The target is a SnoaL-like domain-containing protein from the Terrabacteria group.

Target sequence: MDRSSAQQWLDRYVASWLSYDPDAIGALFSDDVAYRYHAYDEPVVGRDAVVASWVADGGQDGTSTRDAPGTYEASYAPLAVDGDVVVAQGTTTYRRRPDGPVHQVYDNCFVMRFDAEGRCREFTEFYVLRPG

Starting binder: MKAETFGNVVLFDYEGHRYALVKEGNRYLLFRMADPNASLADALRSLRLPKIPASHRHARRILDRYGIQFDPRRGKFVRVEDLR

Structure prediction before any mutation:
């Protein structure tokens, strides 16, 4: 990985989250990915399980709760790249409704490891909610 | 009300409604209580009713808002303030 390919991957991460397209989400990760939403979690293991955790599909009436379209935006960039390891930083901004005032801002740090095909095989989220 | 926790269930208020967030394995599920004053006991009795799957990001935002974490070793939600 270099900074350019790491940035391209991070842009695809954001785009796949904005679309909630399960094929786009799955394409980010290796088949054996370990994904932690918090550093202290047991990982979600495997591409299909990671996709399911993001999209939350499969309610009996076809409904799920997820971040509503137009209510969030994110910007992430590589802080450090060392071989197959990438550390990224950025922000995530939430609003209660599209075009409404900002409700919450998170500062994010991701620690990632990539496979030879440029898919993420380890992903750990660190984040803090800004005061206020 | 503060969010209330019992086992794998969090009961909380949001925008005039009362909800239960439930963790089952690697899934989070959300249930809106019919009674805005429902107790934890009411929520526990309602766990067999249909629930809405929640994305992990949505569920963690709820938990973070109320200072709650899931402790995987104990298999239950805990308050961050009680971890000292």
């Amino acid at each position: 990985m270099d900074r350019s390919s790491a940035q391209q991957w991070l842009d695809r991460y954001v785009a796949s989250w904005l679309s909630y397209d399960p094929d786009a989400i799955g394409a980010l990760f290796s088949d054996d990915v370990a994904y932690r939403y918090h550093a202290y979690d047991e990982p979600v293991v495997g591409r299909d399980a990671v996709v399911a955790s993001w999209v939350a599909d499969g309610g009996q009436d076809g409904t799920s709760t997820r971040d509503a379209p137009g209510t969030y935006e994110a910007s992430y960039a590589p802080l450090a790249v060392d071989g197959d390891v990438v550390v990224a930083q950025g922000t995530t901004t939430y609003r209660r409704r599209p075009d409404g005032p900002v409700h919450q801002v998170y500062d994010n740090c991701f620690v990632m490891r990539f496979d030879a095909e440029g898919r993420c095989r380890e992903f750990t989220e660190f984040y803090v909610l800004r005061p206020g | 009300m503060k969010a209330e926790t019992f086992g794998n269930v969090v009961l909380f208020d949001y925008e005039g409604h009362r909800y239960a967030l439930v963790k089952e394995g690697n899934r989070y599920l959300l249930f809106r209580m019919a009674d805005p004053n429902a107790s934890l006991a009411d929520a526990l009795r309602s766990l067999r009713l249909p629930k809405i799957p929640a994305s992990h990001r949505h569920a963690r935002r709820i938990l973070d808002r109320y200072g709650i974490q899931f402790d995987p070793r104990r298999g239950k939600f805990v308050r961050v303030e009680d971890l000292r």

All structures and binding effects described here come from computation, not from experiment.

## Trial 1: H56D

The starting binder is our first reference, the design to beat. Its H56, in the second helix, rests against target Y37 and S53 and shares a backbone hydrogen bond with S53.

The H56D form is predicted to grip the target far less tightly, and it has no reliable bound pose. A short, charged aspartate is probably a poor substitute for a ring beside target Y37.

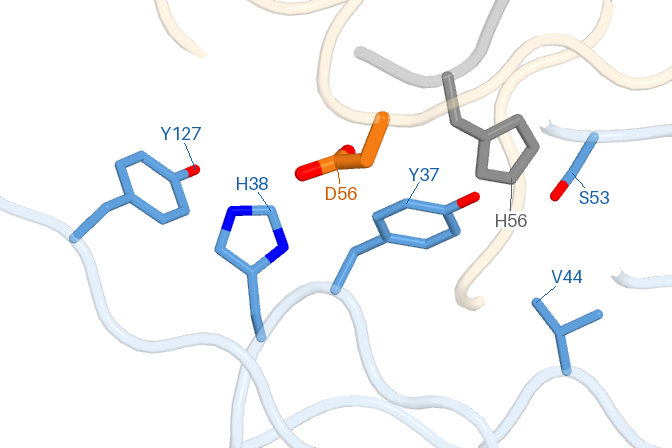
H56D beside target Y37, H38 and S53, with the old side chain in gray, the new one in orange and target residues in blue. These views use one predicted model apiece and draw its polar contacts as dashes; only those that persist from model to model count as bonds in the text.

## Trial 2: S55Q+D64N+P72N

Binder S55 makes a backbone hydrogen bond with target T65 and contacts R66. Binder D64 hydrogen-bonds to target Y127, while P72 grazes target Y40 and E42.

Against the reference, S55Q+D64N+P72N loses heavily on predicted binding. The model cannot place this binder with confidence, and the blame cannot be assigned to any single mutation.

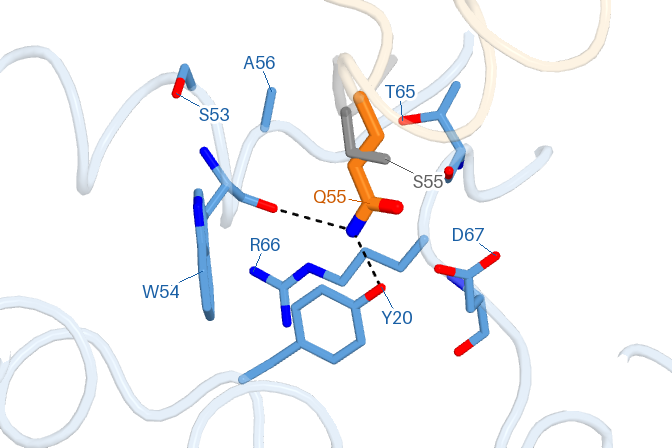
S55Q near target W54, A56, T65 and R66.

## Trial 3: R61E

In the binder's second helix, R61 forms a salt bridge with target D67, lies against Y94 and Y106, and hydrogen-bonds to Q104.

Per the model, R61E sharply lowers affinity, leaving no dependable pose. The charge reversal probably turns attraction to target D67 into repulsion.

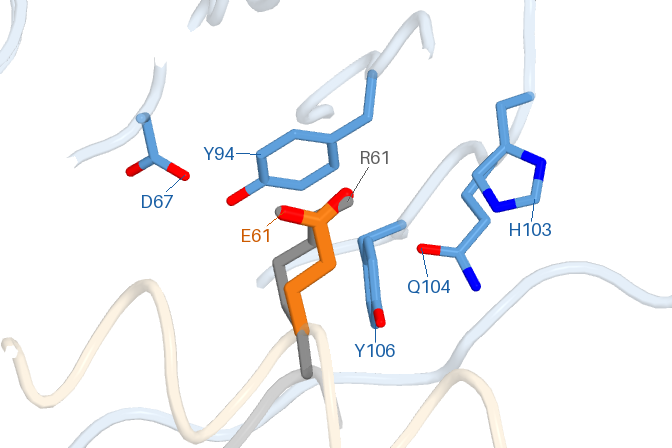
R61E among target D67, Y94, Q104 and Y106.

## Trial 4: K51Q

K51 sits in a binder loop and has no consistent contact with the target.

For the K51Q variant, predicted binding deteriorates, and the pose becomes uncertain. The contacts do not explain why.

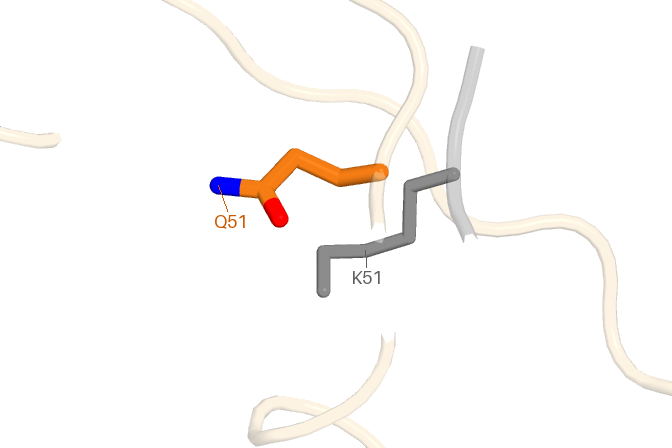
K51Q, with no target residue close enough to draw.

## Trial 5: Y14F

Y14, on the binder's second strand, hydrogen-bonds to target R96. Phenylalanine keeps the ring and drops the hydroxyl.

With Y14F, the binder is expected to grip about the same, so the reference stays. F14 makes no lasting target contact, which suggests that the hydrogen bond contributes little.

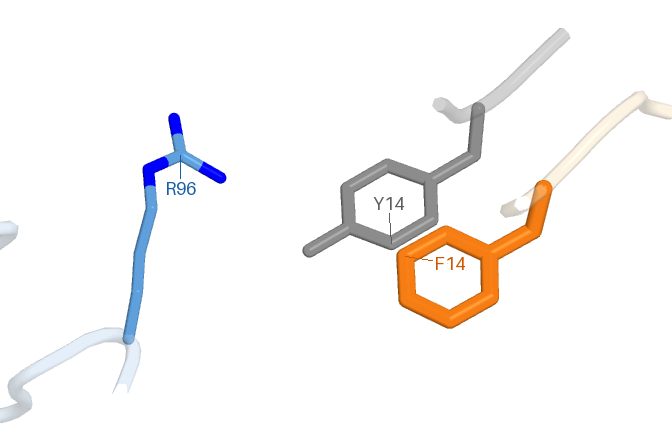
Y14F next to target R96.

## Trial 6: R61A

This time binder R61, the partner of target D67, Y94, Q104 and Y106, is trimmed to a neutral alanine.

Compared with the reference, R61A produces much looser predicted binding, with no trustworthy pose. Repulsion alone therefore seems insufficient to explain R61E: the arginine's own charge and reach appear to matter.

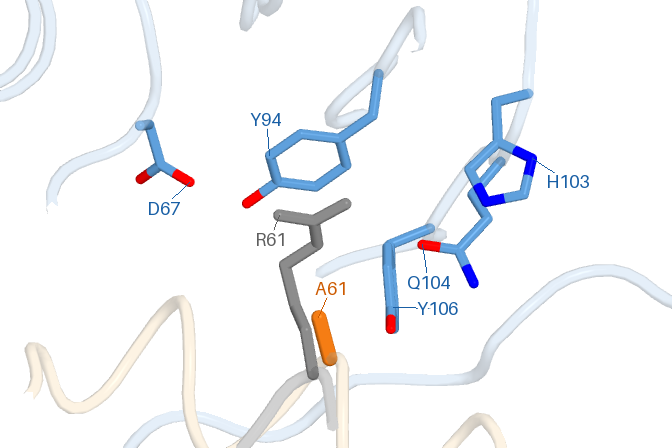
R61A among target D67, Y94, Q104 and Y106.

## Trial 7: R65E

Farther along the same helix, binder R65 sits close to another positive side chain, target R96.

The R65E form is predicted to grip more tightly and becomes the reference. E65 makes a salt bridge with target R96. Elsewhere, binder K23 and N26 pick up contacts with target D41, while binder I52 and P53 lose some of theirs. Relief of the repulsion is a likely cause, though this trial cannot separate that from the new bridge.

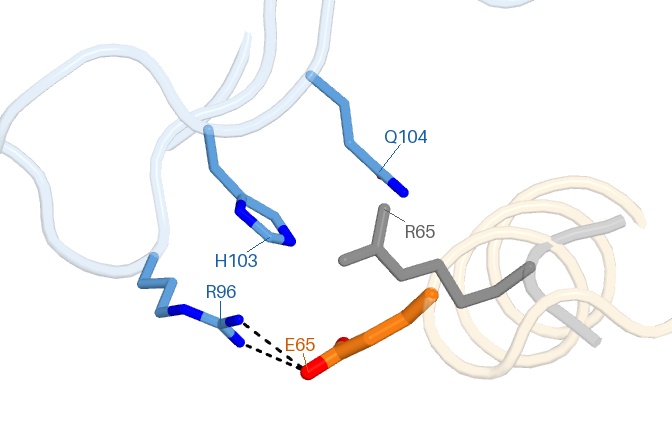
R65E near target R96, H103 and Q104.

## Trial 8: F31S+P53N+H56W

Binder F31, on the fourth strand, has no regular target contact. In a binder loop, P53 brushes target A56 and T65, while the helix's H56 leans on target Y37.

Against the reference, F31S+P53N+H56W loses on computed binding. Yet N53 settles against target A56, and W56 reaches target Y37, H38 and S53. Contacts from binder N26 to target D41 and from binder R61 to target Q104 disappear. Tryptophan may be too bulky, or losing F31 may unsettle the binder's fold, but neither idea is tested alone.

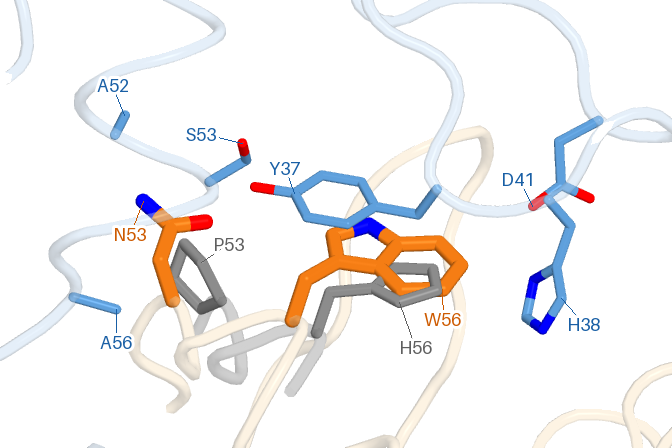
H56W+P53N beside target Y37, H38, S53 and A56.

## Trial 9: S55N

S55 lies in the loop just before the binder's second helix. In the current reference it touches target T65 and hydrogen-bonds to it through the backbone.

Per the model, S55N boosts affinity, and it is carried forward. N55 hydrogen-bonds to the backbone of target W54 and A56 and rests on R66. Binder R32 and I52 gain contacts with a target loop, although binder R57 loses its salt bridge to target E125. A short amide probably suits the exposed backbone groups here.

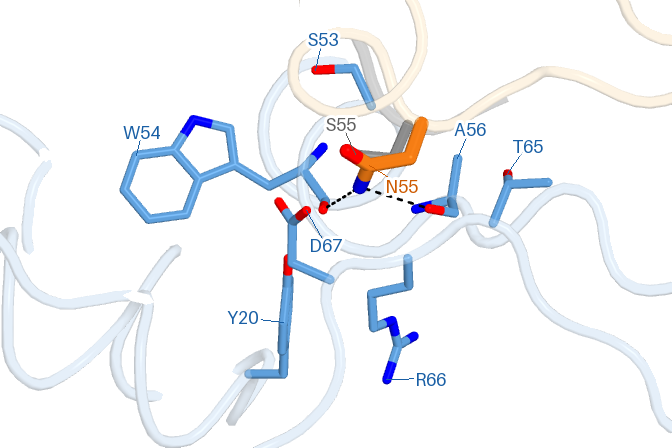
S55N near target W54, A56, T65 and R66.

## Trial 10: R57V

Binder R57 extends from the helix to hydrogen-bond with target Y13 and lie against W17 and W54.

For the R57V variant, modelled binding weakens. V57 only skims target D67, Y94 and E125. Valine probably lacks the length to reach the aromatic cluster, and its side chain offers neither a hydrogen bond nor a positive charge to attract the rings.

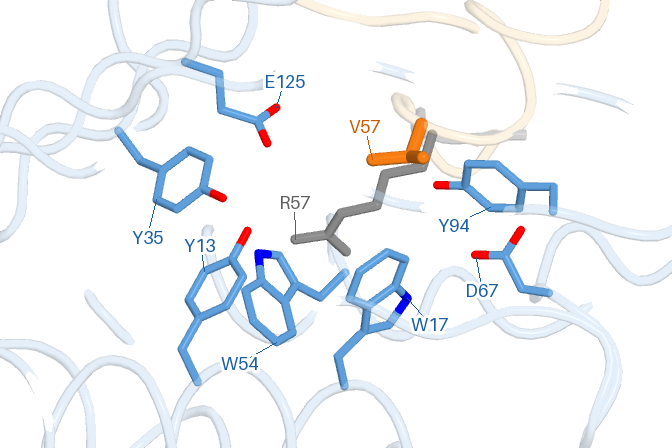
R57V with target Y13, W17, W54, D67, Y94 and E125.

## Trial 11: H58F

The next helix residue, binder H58, sits against target T65 and hydrogen-bonds to its backbone.

With H58F, the binder is predicted to grip better, making this the new reference. F58 keeps the contact without the hydrogen bond. Binder Y28 gains a hydrogen bond to target H38, and binder R60 now touches target Y106. Nonpolar packing seems to be worth more here than the polar bond, perhaps because phenylalanine sheds water more easily.

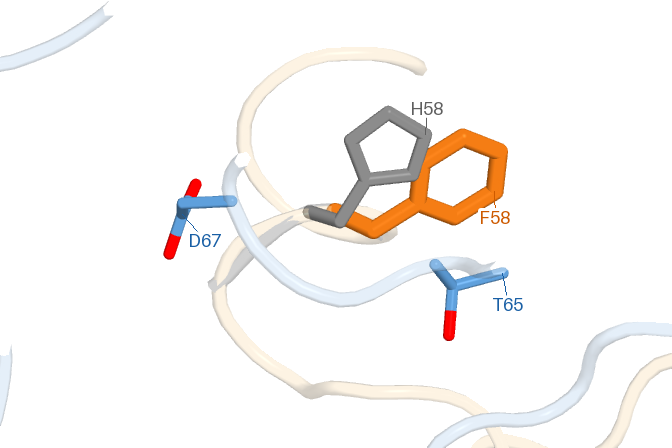
H58F beside target T65 and D67.

## Trial 12: G25R+A54T+H56F

Two of these binder residues are in loops and make only glancing contact: G25 with target D41, and A54 with target A56, G58 and T65. Binder H56 still rests on target Y37.

Compared with the reference, G25R+A54T+H56F produces tighter predicted binding, and all three mutations are kept. R25 grazes target D41 and E42, T54 hydrogen-bonds to target T65, and F56 lies against target Y37 and H38. Binder E65 also gains a hydrogen bond to target H103. Added charge, hydrogen bonding and ring packing could each help, and this trial cannot tell them apart.

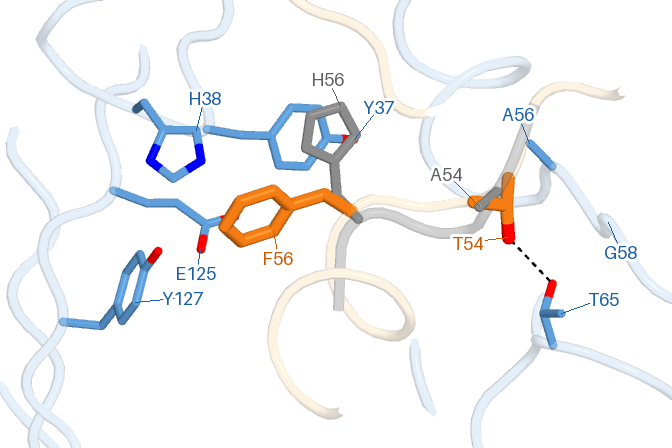
H56F+A54T near target Y37, H38, A56 and T65.

## Trial 13: F56H

Binder F56, which contacts target Y37 and H38, goes back to histidine on its own.

The F56H form is expected to grip about as tightly, and the reference keeps F56. Histidine retains the contact with target Y37, so either ring appears adequate. That points to G25R, A54T or both as the source of the previous gain.

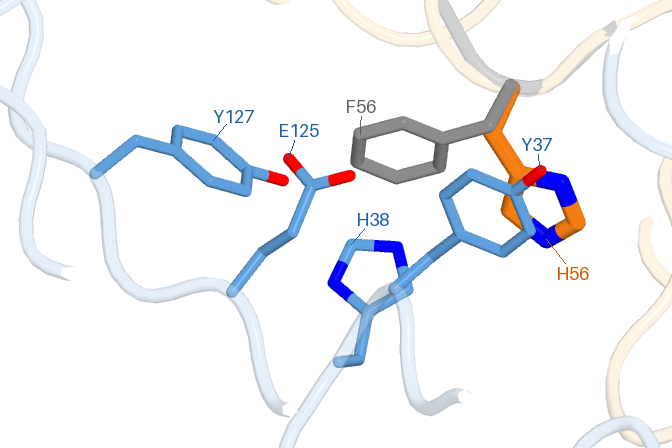
F56H beside target Y37 and H38.

## Trial 14: E65G

Binder E65 has a salt bridge to target R96 and a hydrogen bond to H103. Glycine removes the side chain altogether.

Against the reference, E65G likely ties on predicted binding, and E65 stays. G65 makes only faint contact with target Q104. The benefit of R65E therefore probably comes more from removing the arginine than from adding a salt bridge.

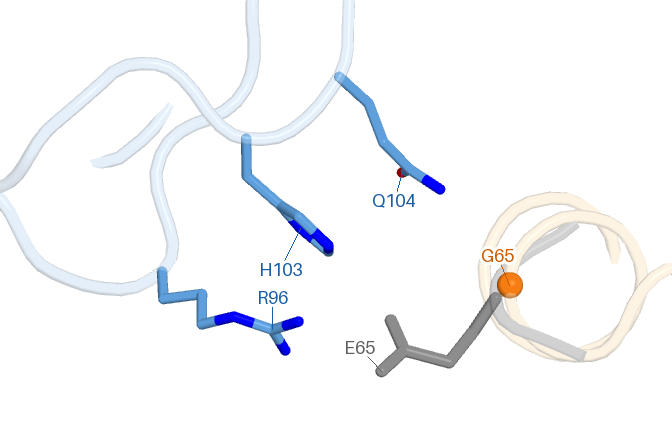
E65G near target R96, H103 and Q104.

## Trial 15: E15D

E15, in a binder loop, lightly touches target T63. Aspartate carries the same charge on a shorter side chain.

Per the model, E15D leaves affinity about where it is, and it is not adopted. D15 hydrogen-bonds to target T63, while binder E65 loses its bond to target H103. The changes may cancel, or both may be minor.

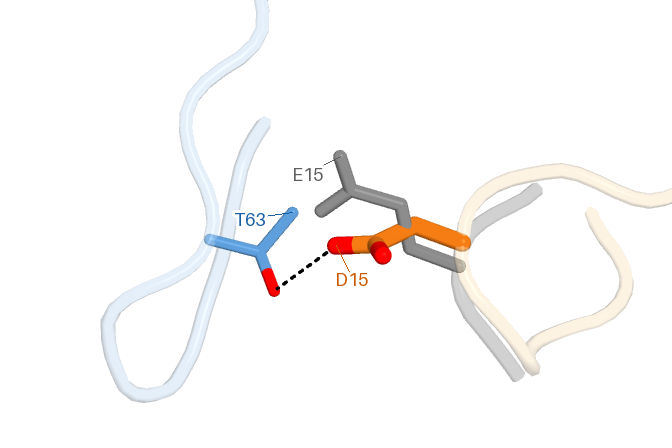
E15D next to target T63.

## Trial 16: I52A+T54V+F58H

Binder I52 nestles against target G58 and Q60. Binder T54 and F58 both engage target T65, by a hydrogen bond and by packing, respectively.

For the I52A+T54V+F58H variant, predicted binding deteriorates severely. A52 retains only target G58, V54 touches target G58 and T65 without the hydrogen bond, and H58 bonds to the backbone of target T65 again. Trial 11 suggests that F58H accounts for some of the loss. A weaker hold by the binder loop may add to it, but the shares are unknown.

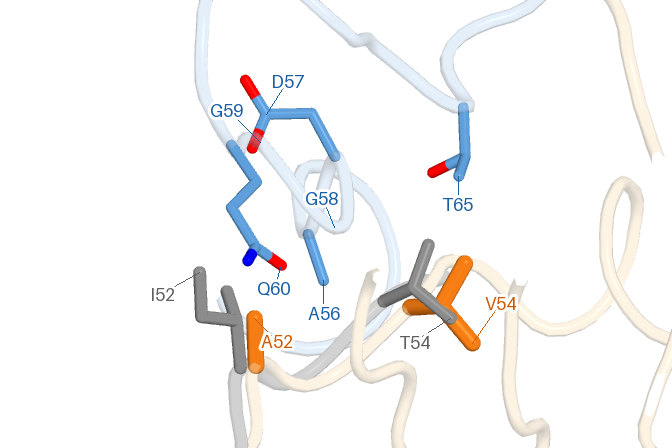
T54V+I52A along target G58, Q60 and T65.

## Trial 17: N55I

Binder N55 now hydrogen-bonds to the backbone of target A56 and T65. Isoleucine is similar in size, but nonpolar and branched close to the main chain.

With N55I, the binder is predicted to grip far worse. I55 touches target W54, V55, A56, T65 and R66 but makes none of those hydrogen bonds, and binder R57 loses contact with target W54. Covering polar backbone groups without bonding to them probably costs more than the packing returns.

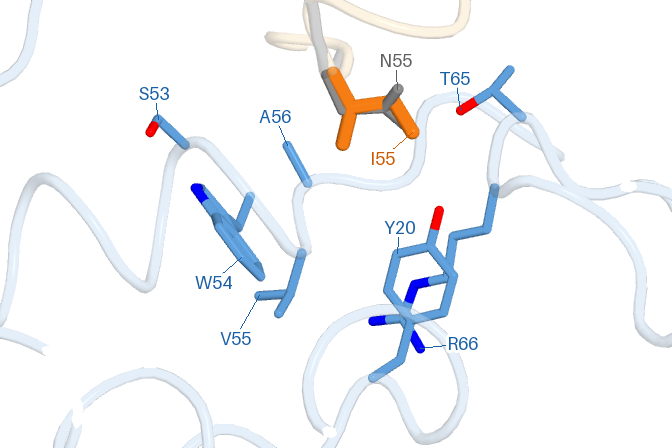
N55I among target W54, V55, A56, T65 and R66.

## What the predictions favor

The best design is the reference from trial 12, which carries G25R+A54T+S55N+H56F+H58F+R65E. It is predicted to bind far better than the start, with a confidently modelled interface.

Final binder: MKAETFGNVVLFDYEGHRYALVKERNRYLLFRMADPNASLADALRSLRLPKIPTNFRFARRILDEYGIQFDPRRGKFVRVEDLR

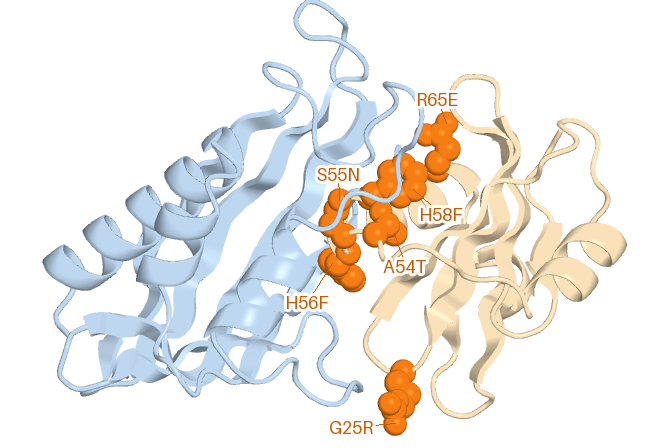
The whole final complex, with the target in pale blue, the binder in pale orange and side chains that differ from the start as orange spheres.

The binder's second helix and the loop before it carry the interface. The predictions favor arginine at binder position 57, against target Y13, W17 and W54, and at 61, paired with target D67. They also favor asparagine at 55 to bond with the target's backbone, histidine or phenylalanine at 56 beside target Y37, and phenylalanine at 58 against target T65. At binder position 65, glutamate and glycine serve about equally.

Support for binder R25, I52 and T54 comes only from combined mutations. In the final model, binder R60 also pairs with target E125 and binder D64 bonds to target Y106, but neither is tested alone.

The predictions argue against shortening the arginines at binder positions 57 and 61, placing an acid at 56 or 61, trading the amide at 55 for a hydrophobic side chain, or pointing a positive charge from 65 toward target R96.